The target is a DUF4258 domain-containing protein from Negativicutes; the sequence shown may be a single domain of it. The site spans a helix near the N-terminus, the face of several strands, and an exposed loop with acidic and aromatic side chains.

Target sequence: MYWTEHVGKRLIKRSISPDEVIQVLLHGQIIEHYEDDYPFPSCLSFSMIGTRPLHVVCSIGNGQLFIITAYEPDPTEWDTTFTKRRKEGGLS

The binder is an antibody Fv, starting from these heavy (HC) and light (LC) chains: VH: QVQLQQPGAELVKPGASVKLSCKASGYTDTFEGLNWVKQRPGQGLEWIGNIIEYIDRLNYNERFKSKATLTVDTSSSTAYMQLSSLTSDDSAVYYCARLLGGGSRESYWGQGTLVTVSA VL: EIVMTQAAPSVPVTPGESVSISCRSSKSLLDGDGRYYQYWFLQRPGQSPQLLIYRVSKRASGVPDRFSGSGSGTAFTLRISRVEAEDVGVYYCLQMSLNLSTFGAGTKLELK

This is the structural model for those sequences.
Amino acid sequence: MYWTEHVGKRLIKRSISPDEVIQVLLHGQIIEHYEDDYPFPSCLSFSMIGTRPLHVVCSIGNGQLFIITAYEPDPTEWDTTFTKRRKEGGLS
Amino acid sequence: QVQLQQPGAELVKPGASVKLSCKASGYTDTFEGLNWVKQRPGQGLEWIGNIIEYIDRLNYNERFKSKATLTVDTSSSTAYMQLSSLTSDDSAVYYCARLLGGGSRESYWGQGTLVTVSA
Amino acid sequence: EIVMTQAAPSVPVTPGESVSISCRSSKSLLDGDGRYYQYWFLQRPGQSPQLLIYRVSKRASGVPDRFSGSGSGTAFTLRISRVEAEDVGVYYCLQMSLNLSTFGAGTKLELK
Repeated sequence: MYWTEHVGKRLIKRSISPDEVIQVLLHGQIIEHYEDDYPFPSCLSFSMIGTRPLHVVCSIGNGQLFIITAYEPDPTEWDTTFTKRRKEGGLS
Repeated sequence: QVQLQQPGAELVKPGASVKLSCKASGYTDTFEGLNWVKQRPGQGLEWIGNIIEYIDRLNYNERFKSKATLTVDTSSSTAYMQLSSLTSDDSAVYYCARLLGGGSRESYWGQGTLVTVSA
Repeated sequence: EIVMTQAAPSVPVTPGESVSISCRSSKSLLDGDGRYYQYWFLQRPGQSPQLLIYRVSKRASGVPDRFSGSGSGTAFTLRISRVEAEDVGVYYCLQMSLNLSTFGAGTKLELK
């Protein structure tokens, strides 16, 4: 598992720890696939960490797992399960 | 909604440098696959280079290696392109763009910055 | 370096007609992962470019199904069925690799 200094700083600003990211990847569920992403295919994983919903975006390339980003999903963009985009307000 | 904000115009003198900005908003990861593209008036698109932050990759078109320097400032969600040793050939619109969908099947382009190199 | 060639600089069209725009690469675009990273963009007059087709044949979000892409190897085609007035602009093919992306020179679609 790999992330850059830039990604790490962003996660610190969002108060998301490496341990929370690992928990989402190990015990969460993949809720979206972006198989056409470049340079490597990516996916969106979800888990609850306690009462806190977390989304983690990652990719696999050259035998490595890269962390692209992590965030708490916006309830105006995601349904109450945090796994499906809202029909009329969930634009990215 | 993802937006890439660029200043509309820059007027610069030959031989000087200019630093063009591209500020991202409405987007959680603003610089994966961020590209810079040149378009001279009435001409086609030329790819300058890109930054892919999550794999620490920075690539330049060979034609622009001595002209352009790409950087990012994560704290302000702003990418920069510095153009050095400006000549009239550098007069063009410069776009920043995400050509790769990060979670969408869309591209995102700034409105472009018109650089005019004039004595 | 991979050169992308769009042989037709312009194509005149009447609304309602179908048209094809061709793009050829100087080398096969088949990547080591078995995929082609070839894209089509439209730039309407006075606007920034917008993505139409990614990965040869997949439509970007919001792009009507009258736009389709095809191709392999070194030859790629954008087809526009039942052309509308809003389709006027310059169409660019793009190849993308880990180190370098290259645009074609563009093909202008004009109403006659």

Numbering is sequential along each chain, and residues without an HC or LC label belong to the target. All structures and binding outcomes here come from computation, and none has been measured. Each mutant is built on and compared with the working design, the best so far.

The first mutant has aspartate in place of HC Glu53 and phenylalanine in place of LC Tyr37, and is predicted to leave binding about the same. The shorter acid keeps the backbone hydrogen bond to Thr4, the packing on His6 and the salt bridge with Arg10. LC Phe37 lies against Tyr38, as the tyrosine does.

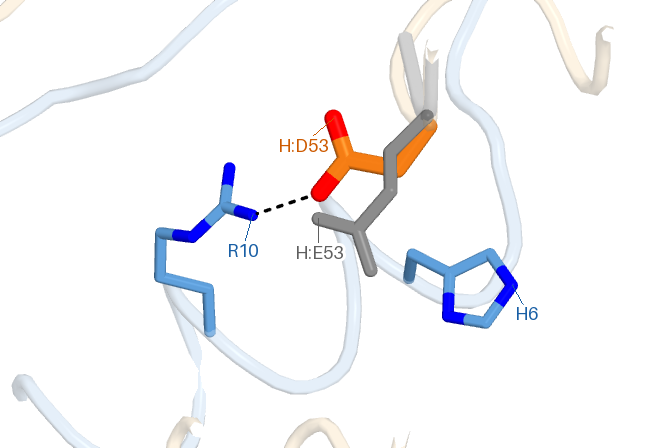
Aspartate in place of HC Glu53 near His6 and Arg10, with the old side chain gray, the new one orange and target residues blue. The close-ups each come from a single predicted structure, whose polar contacts are dashed; the text follows the consensus of the predictions, so the two can differ.

Phenylalanine in place of LC Tyr37, on its own, is predicted to boost binding and gives the new working design. Either ring packs on Tyr38, so the contacts do not explain the gain; a hydroxyl may be costly to bury here. The comparison also suggests that HC Asp53 offsets this benefit in the previous mutant.

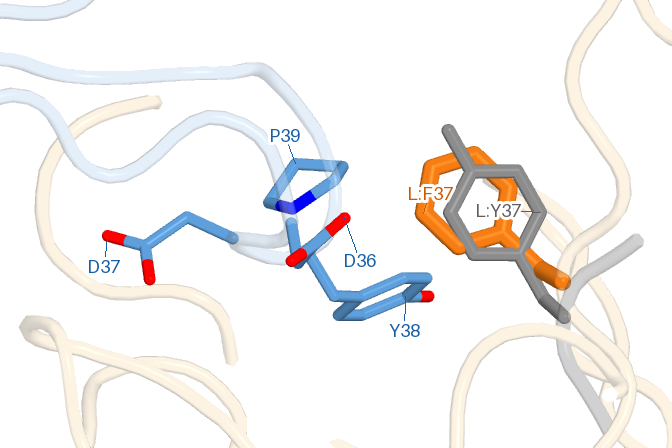
Phenylalanine in place of LC Tyr37, with Asp36, Asp37, Tyr38 and Pro39.

With valine in place of HC Tyr27 and glutamine in place of HC Gly101, predicted binding is essentially unchanged. Valine gives up the tyrosine's contact with the C-terminal Ser92, while glutamine only grazes Asp37 and Tyr38. Neither swap is kept.

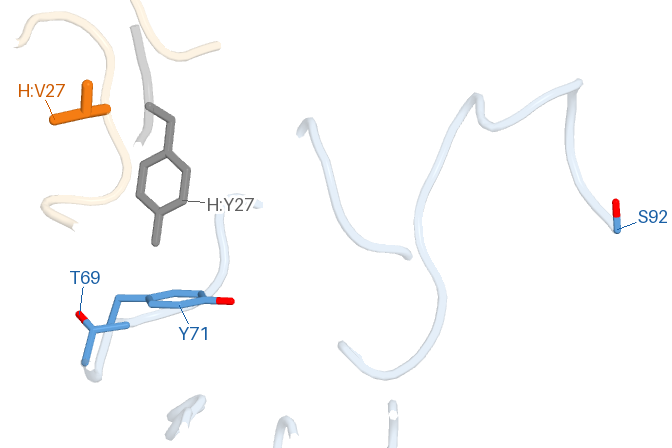
Valine in place of HC Tyr27, with Thr69, Tyr71 and Ser92.

Valine in place of HC Gly101, together with asparagine in place of HC Gly103, is predicted to make little difference. Valine finds no lasting partner, and HC position 103 trades a backbone hydrogen bond to Asp37 for packing on Tyr34, perhaps an even exchange. Both glycines stay.

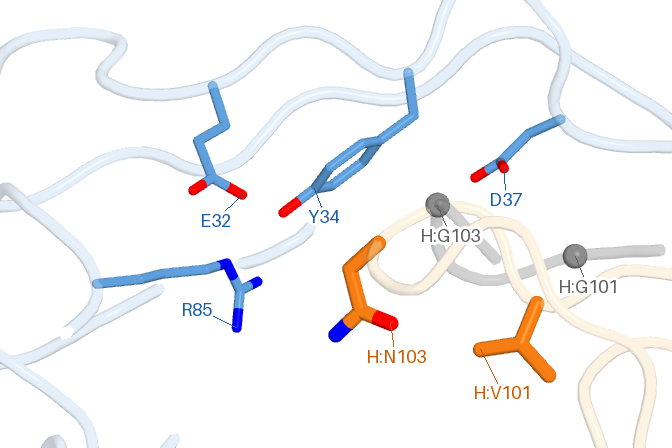
Asparagine in place of HC Gly103 and valine in place of HC Gly101, with Tyr34 and Asp37.

A mutant with methionine in place of HC Tyr54 and tyrosine in place of LC Leu98 is predicted to diminish binding sharply. Methionine retains Pro39, Phe66 and Ile68 and reaches Phe40, but loses the packing and hydrogen bond at Ser59. LC Tyr98 leaves Pro39, and HC Ile55 leaves Phe40. New backbone hydrogen bonds from LC Met96 and LC Asn99 to Tyr38 do not compensate. Losing a rigid ring on the strand face is a plausible cause, though either swap could be responsible.

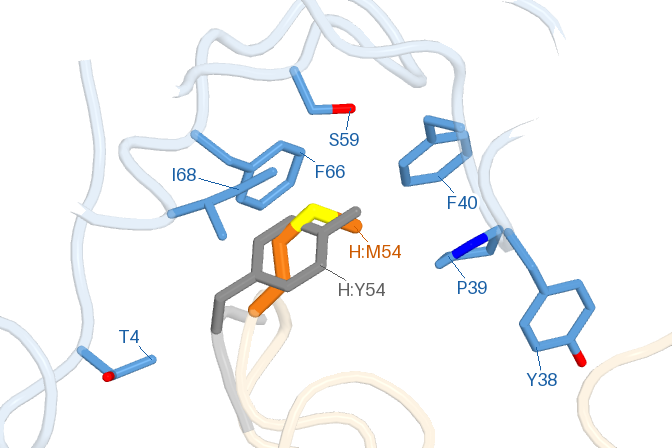
Methionine in place of HC Tyr54, with Pro39, Phe40, Ser59, Phe66 and Ile68.

Glutamine in place of HC Glu53 is predicted to be roughly neutral and is not adopted. The amide gives up the salt bridge with Arg10 but hydrogen-bonds to His6 and still packs against it, so a charge appears dispensable here.

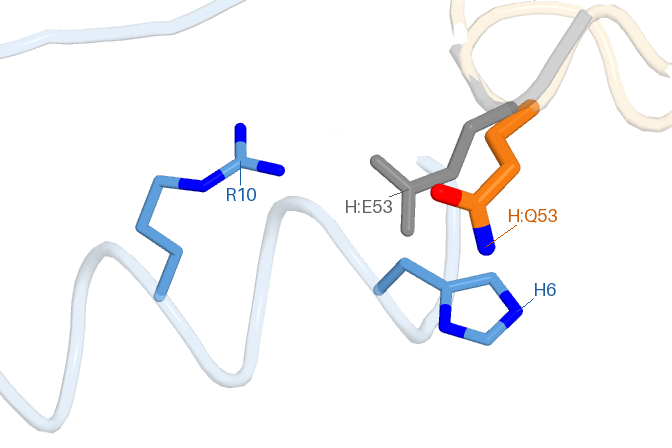
Glutamine in place of HC Glu53, with His6 and Arg10.

Methionine in place of both HC Ile55 and HC Leu100 is predicted to boost binding, and this mutant becomes the working design. HC Met55 keeps Phe40 and Phe66 and adds Pro39, as a longer, flexible nonpolar chain can. HC Met100 loses the leucine's glancing contact with Asp36 and Tyr38. HC Met55 is the likelier contributor, but the swaps are not separated.

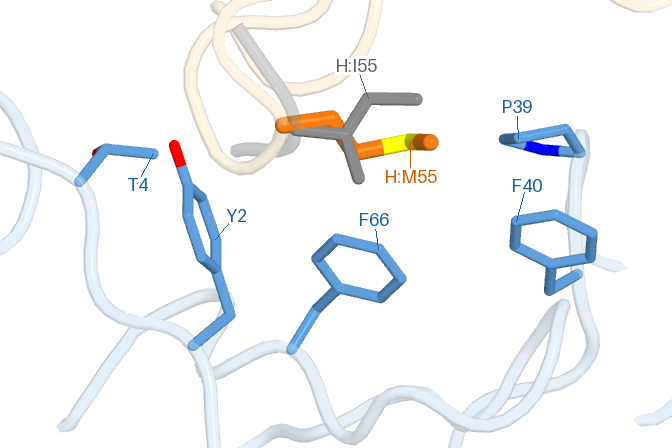
Methionine in place of HC Ile55, with Pro39, Phe40 and Phe66.

Combining alanine in place of HC Met55 with isoleucine in place of LC Leu98 is predicted to diminish binding. Alanine touches only Phe66, probably leaving a gap beside Pro39 and Phe40. Isoleucine preserves the leucine's contacts and adds Phe40, without rescuing the mutant.

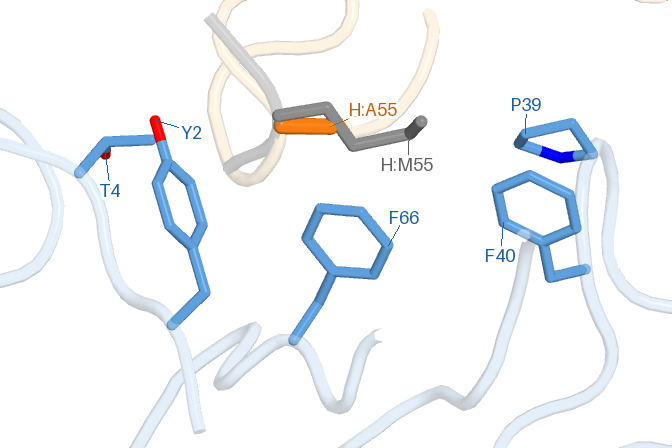
Alanine in place of HC Met55, with Pro39, Phe40 and Phe66.

Tryptophan in place of HC Tyr54, with phenylalanine in place of LC Leu98, is predicted to boost binding, and both are carried forward. In this comparison the tyrosine covers Phe66 and Ile68, while the broader indole also reaches Pro39 and Ser59. LC Phe98 has no persistent target contact; LC Ser97 also loses its backbone hydrogen bond to Tyr38, while LC Met96 gains one. Fuller coverage of the strand face may explain the gain, although tryptophan is not tested alone.

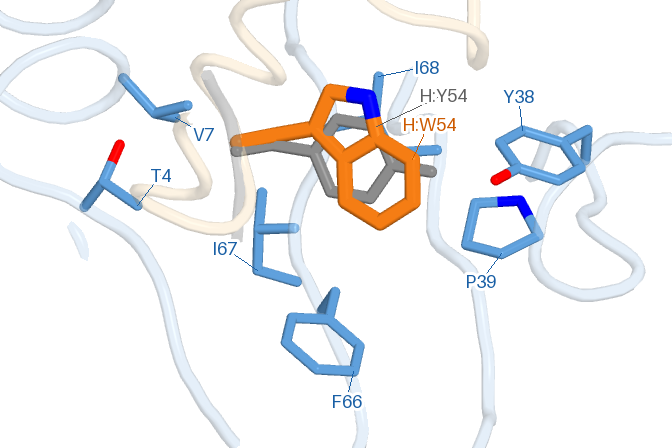
Tryptophan in place of HC Tyr54, with Pro39, Phe66 and Ile68.

Glycine in place of HC Phe31 and aspartate in place of LC Asn99 are together predicted to diminish binding. The phenyl ring sits against Tyr34, Asp37, Val57 and Ile68, a surface that glycine can only skim. LC position 99 merely brushes Tyr38 before and after, which points to the missing ring.

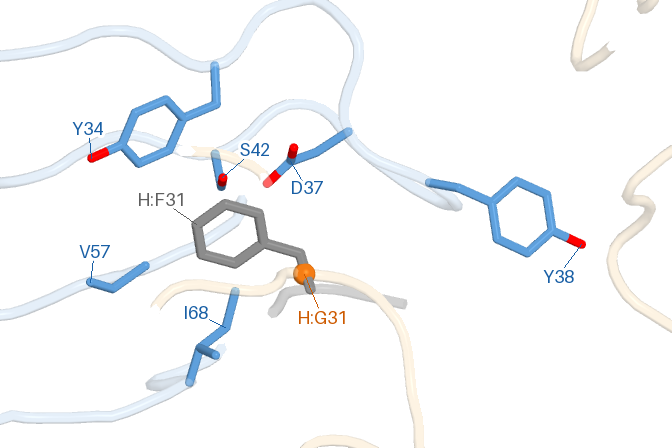
Glycine in place of HC Phe31, with Tyr34, Asp37, Val57 and Ile68.

Lysine in place of HC Phe31, paired with glycine in place of HC Ser104, is also predicted to diminish binding. Lysine still reaches Tyr34, Val57 and Ile68, but a flexible, charged chain probably suits this largely nonpolar patch less well than a ring. HC Gly104 adds only a faint contact with Asp37.

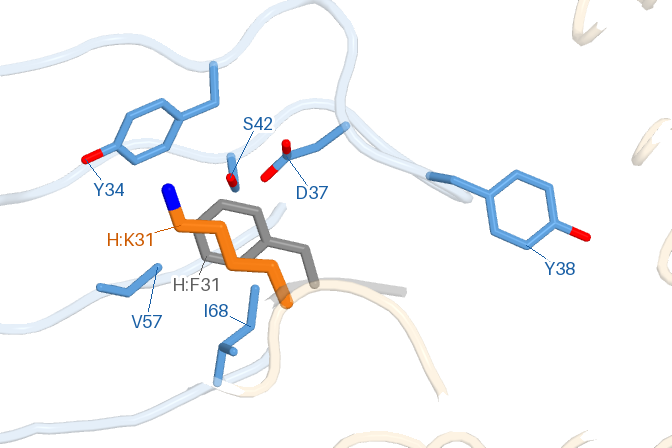
Lysine in place of HC Phe31, with Tyr34, Asp37, Val57 and Ile68.

With glycine in place of HC Phe31 and isoleucine in place of HC Met55, the prediction is diminished binding. Glycine hardly reaches even Ile68, and isoleucine holds Phe66 but loses Pro39 and Phe40. Both swaps thin the hydrophobic packing, and their shares are unknown.

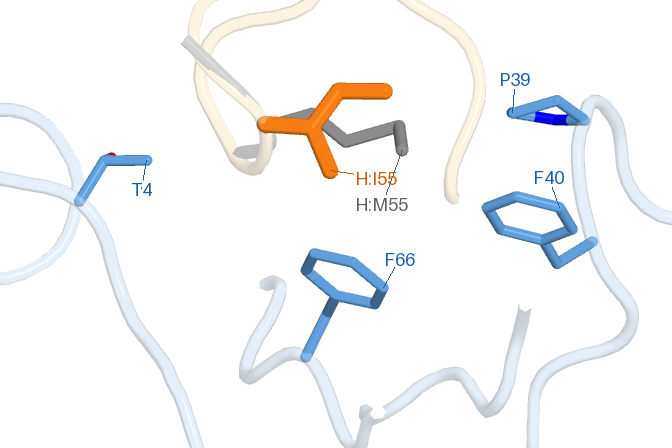
Isoleucine in place of HC Met55, with Pro39, Phe40 and Phe66.

Tyrosine in place of both HC Gly102 and LC Phe37 is predicted to diminish binding. This is despite new packing of HC Tyr102 on Tyr34 and Val57, where the glycine only grazes Asp37. LC Tyr37 stays on Tyr38, but the hydrogen bond from LC Arg35 moves from the backbone of Pro39 to that of Glu35.

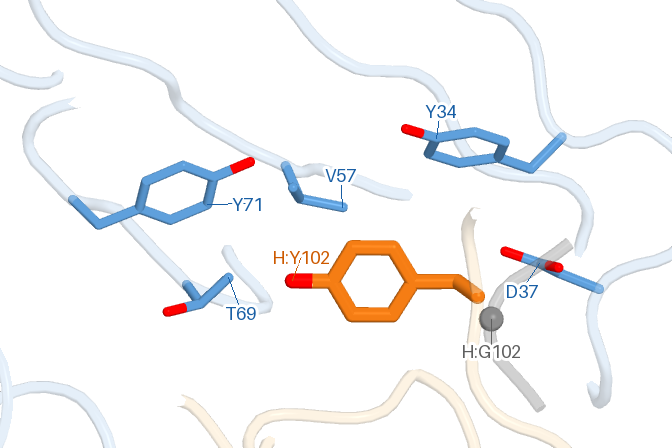
Tyrosine in place of HC Gly102, with Tyr34, Asp37 and Val57.

A mutant carrying phenylalanine in place of HC Tyr27 and lysine in place of HC Phe31 is predicted to diminish binding. HC Phe27 loses the packing on Tyr71 and scarcely meets Arg14. Lysine keeps the ring's partners and forms a salt bridge with Asp37, which may not repay the cost of partly burying a charge.

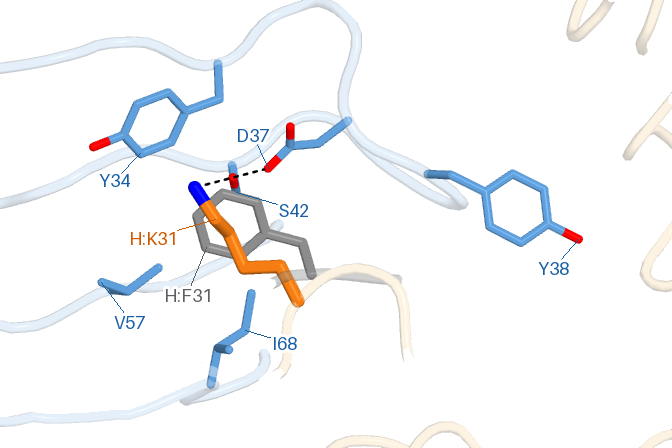
Lysine in place of HC Phe31, with Tyr34, Asp37, Val57 and Ile68.

Phenylalanine in place of HC Tyr27, combined with arginine in place of LC Phe37, is predicted to diminish binding. The contact with Tyr71 again disappears. LC Arg37 packs on Tyr38 and hydrogen-bonds to the Pro39 backbone, a bond that LC Arg35 loses. The whole Fv shifts on the target, making the cause hard to assign.

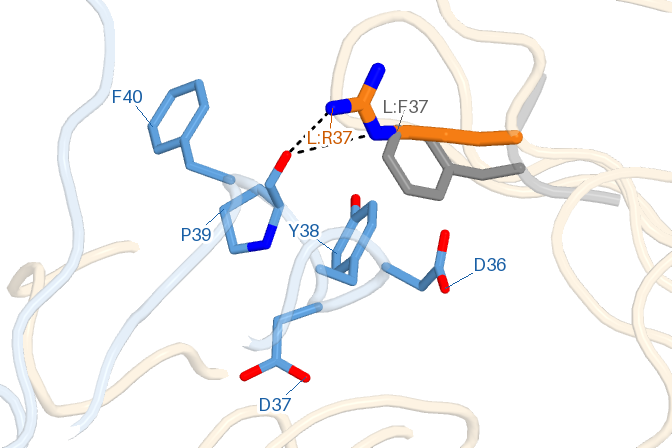
Arginine in place of LC Phe37, with Asp36, Tyr38 and Pro39.

Tyrosine in place of LC Phe37, with no other swap, is predicted to diminish binding. Packing on Tyr38 persists, while LC Arg35 again switches from the Pro39 backbone to Glu35. The hydroxyl alone thus carries a modelled penalty, possibly by disturbing how this loop is held. It could also account for the loss in the HC Tyr102 mutant.

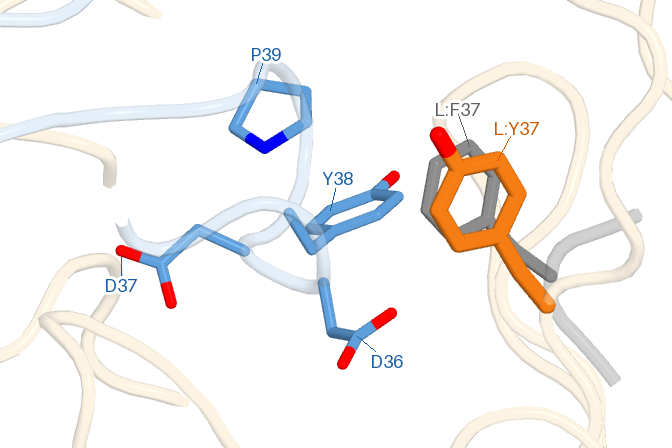
Tyrosine in place of LC Phe37, with Asp36, Asp37, Tyr38 and Pro39.

The best design overall carries HC Trp54, HC Met55, HC Met100, LC Phe37 and LC Phe98. It is predicted to bind far better than the starting Fv, with moderate confidence in the modelled interface.

Final sequence: VH: QVQLQQPGAELVKPGASVKLSCKASGYTDTFEGLNWVKQRPGQGLEWIGNIIEWMDRLNYNERFKSKATLTVDTSSSTAYMQLSSLTSDDSAVYYCARLMGGGSRESYWGQGTLVTVSA VL: EIVMTQAAPSVPVTPGESVSISCRSSKSLLDGDGRYFQYWFLQRPGQSPQLLIYRVSKRASGVPDRFSGSGSGTAFTLRISRVEAEDVGVYYCLQMSFNLSTFGAGTKLELK

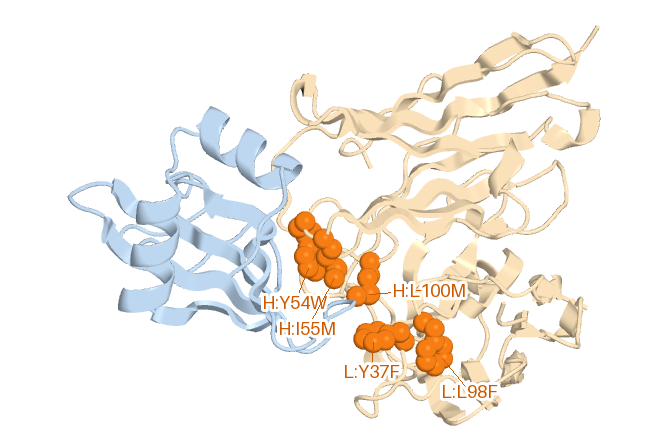
The final complex, with the target pale blue, the binder pale orange and side chains that differ from the start as orange spheres.

For this target, the predictions favor large hydrophobic side chains across the strand face and adjoining loop. These are phenylalanine at HC 31 against Tyr34, Val57 and Ile68; tryptophan at HC 54 over Pro39, Ser59, Phe66 and Ile68; and methionine at HC 55 against Pro39, Phe40 and Phe66. All three preferences rest on paired swaps. The best-isolated preference is for phenylalanine over tyrosine at LC 37, beside Tyr38.

Polar contacts surround this core: LC Arg55 and LC Lys58 pair with Asp36, and HC 53, facing the helix, accepts glutamate or glutamine. The predictions disfavor a hydroxyl at LC 37 and, less directly, arginine there, glycine or lysine at HC 31, methionine at HC 54, and shorter side chains at HC 55. An added salt bridge or hydrogen bond does not appear to make up for an aromatic ring removed from the core.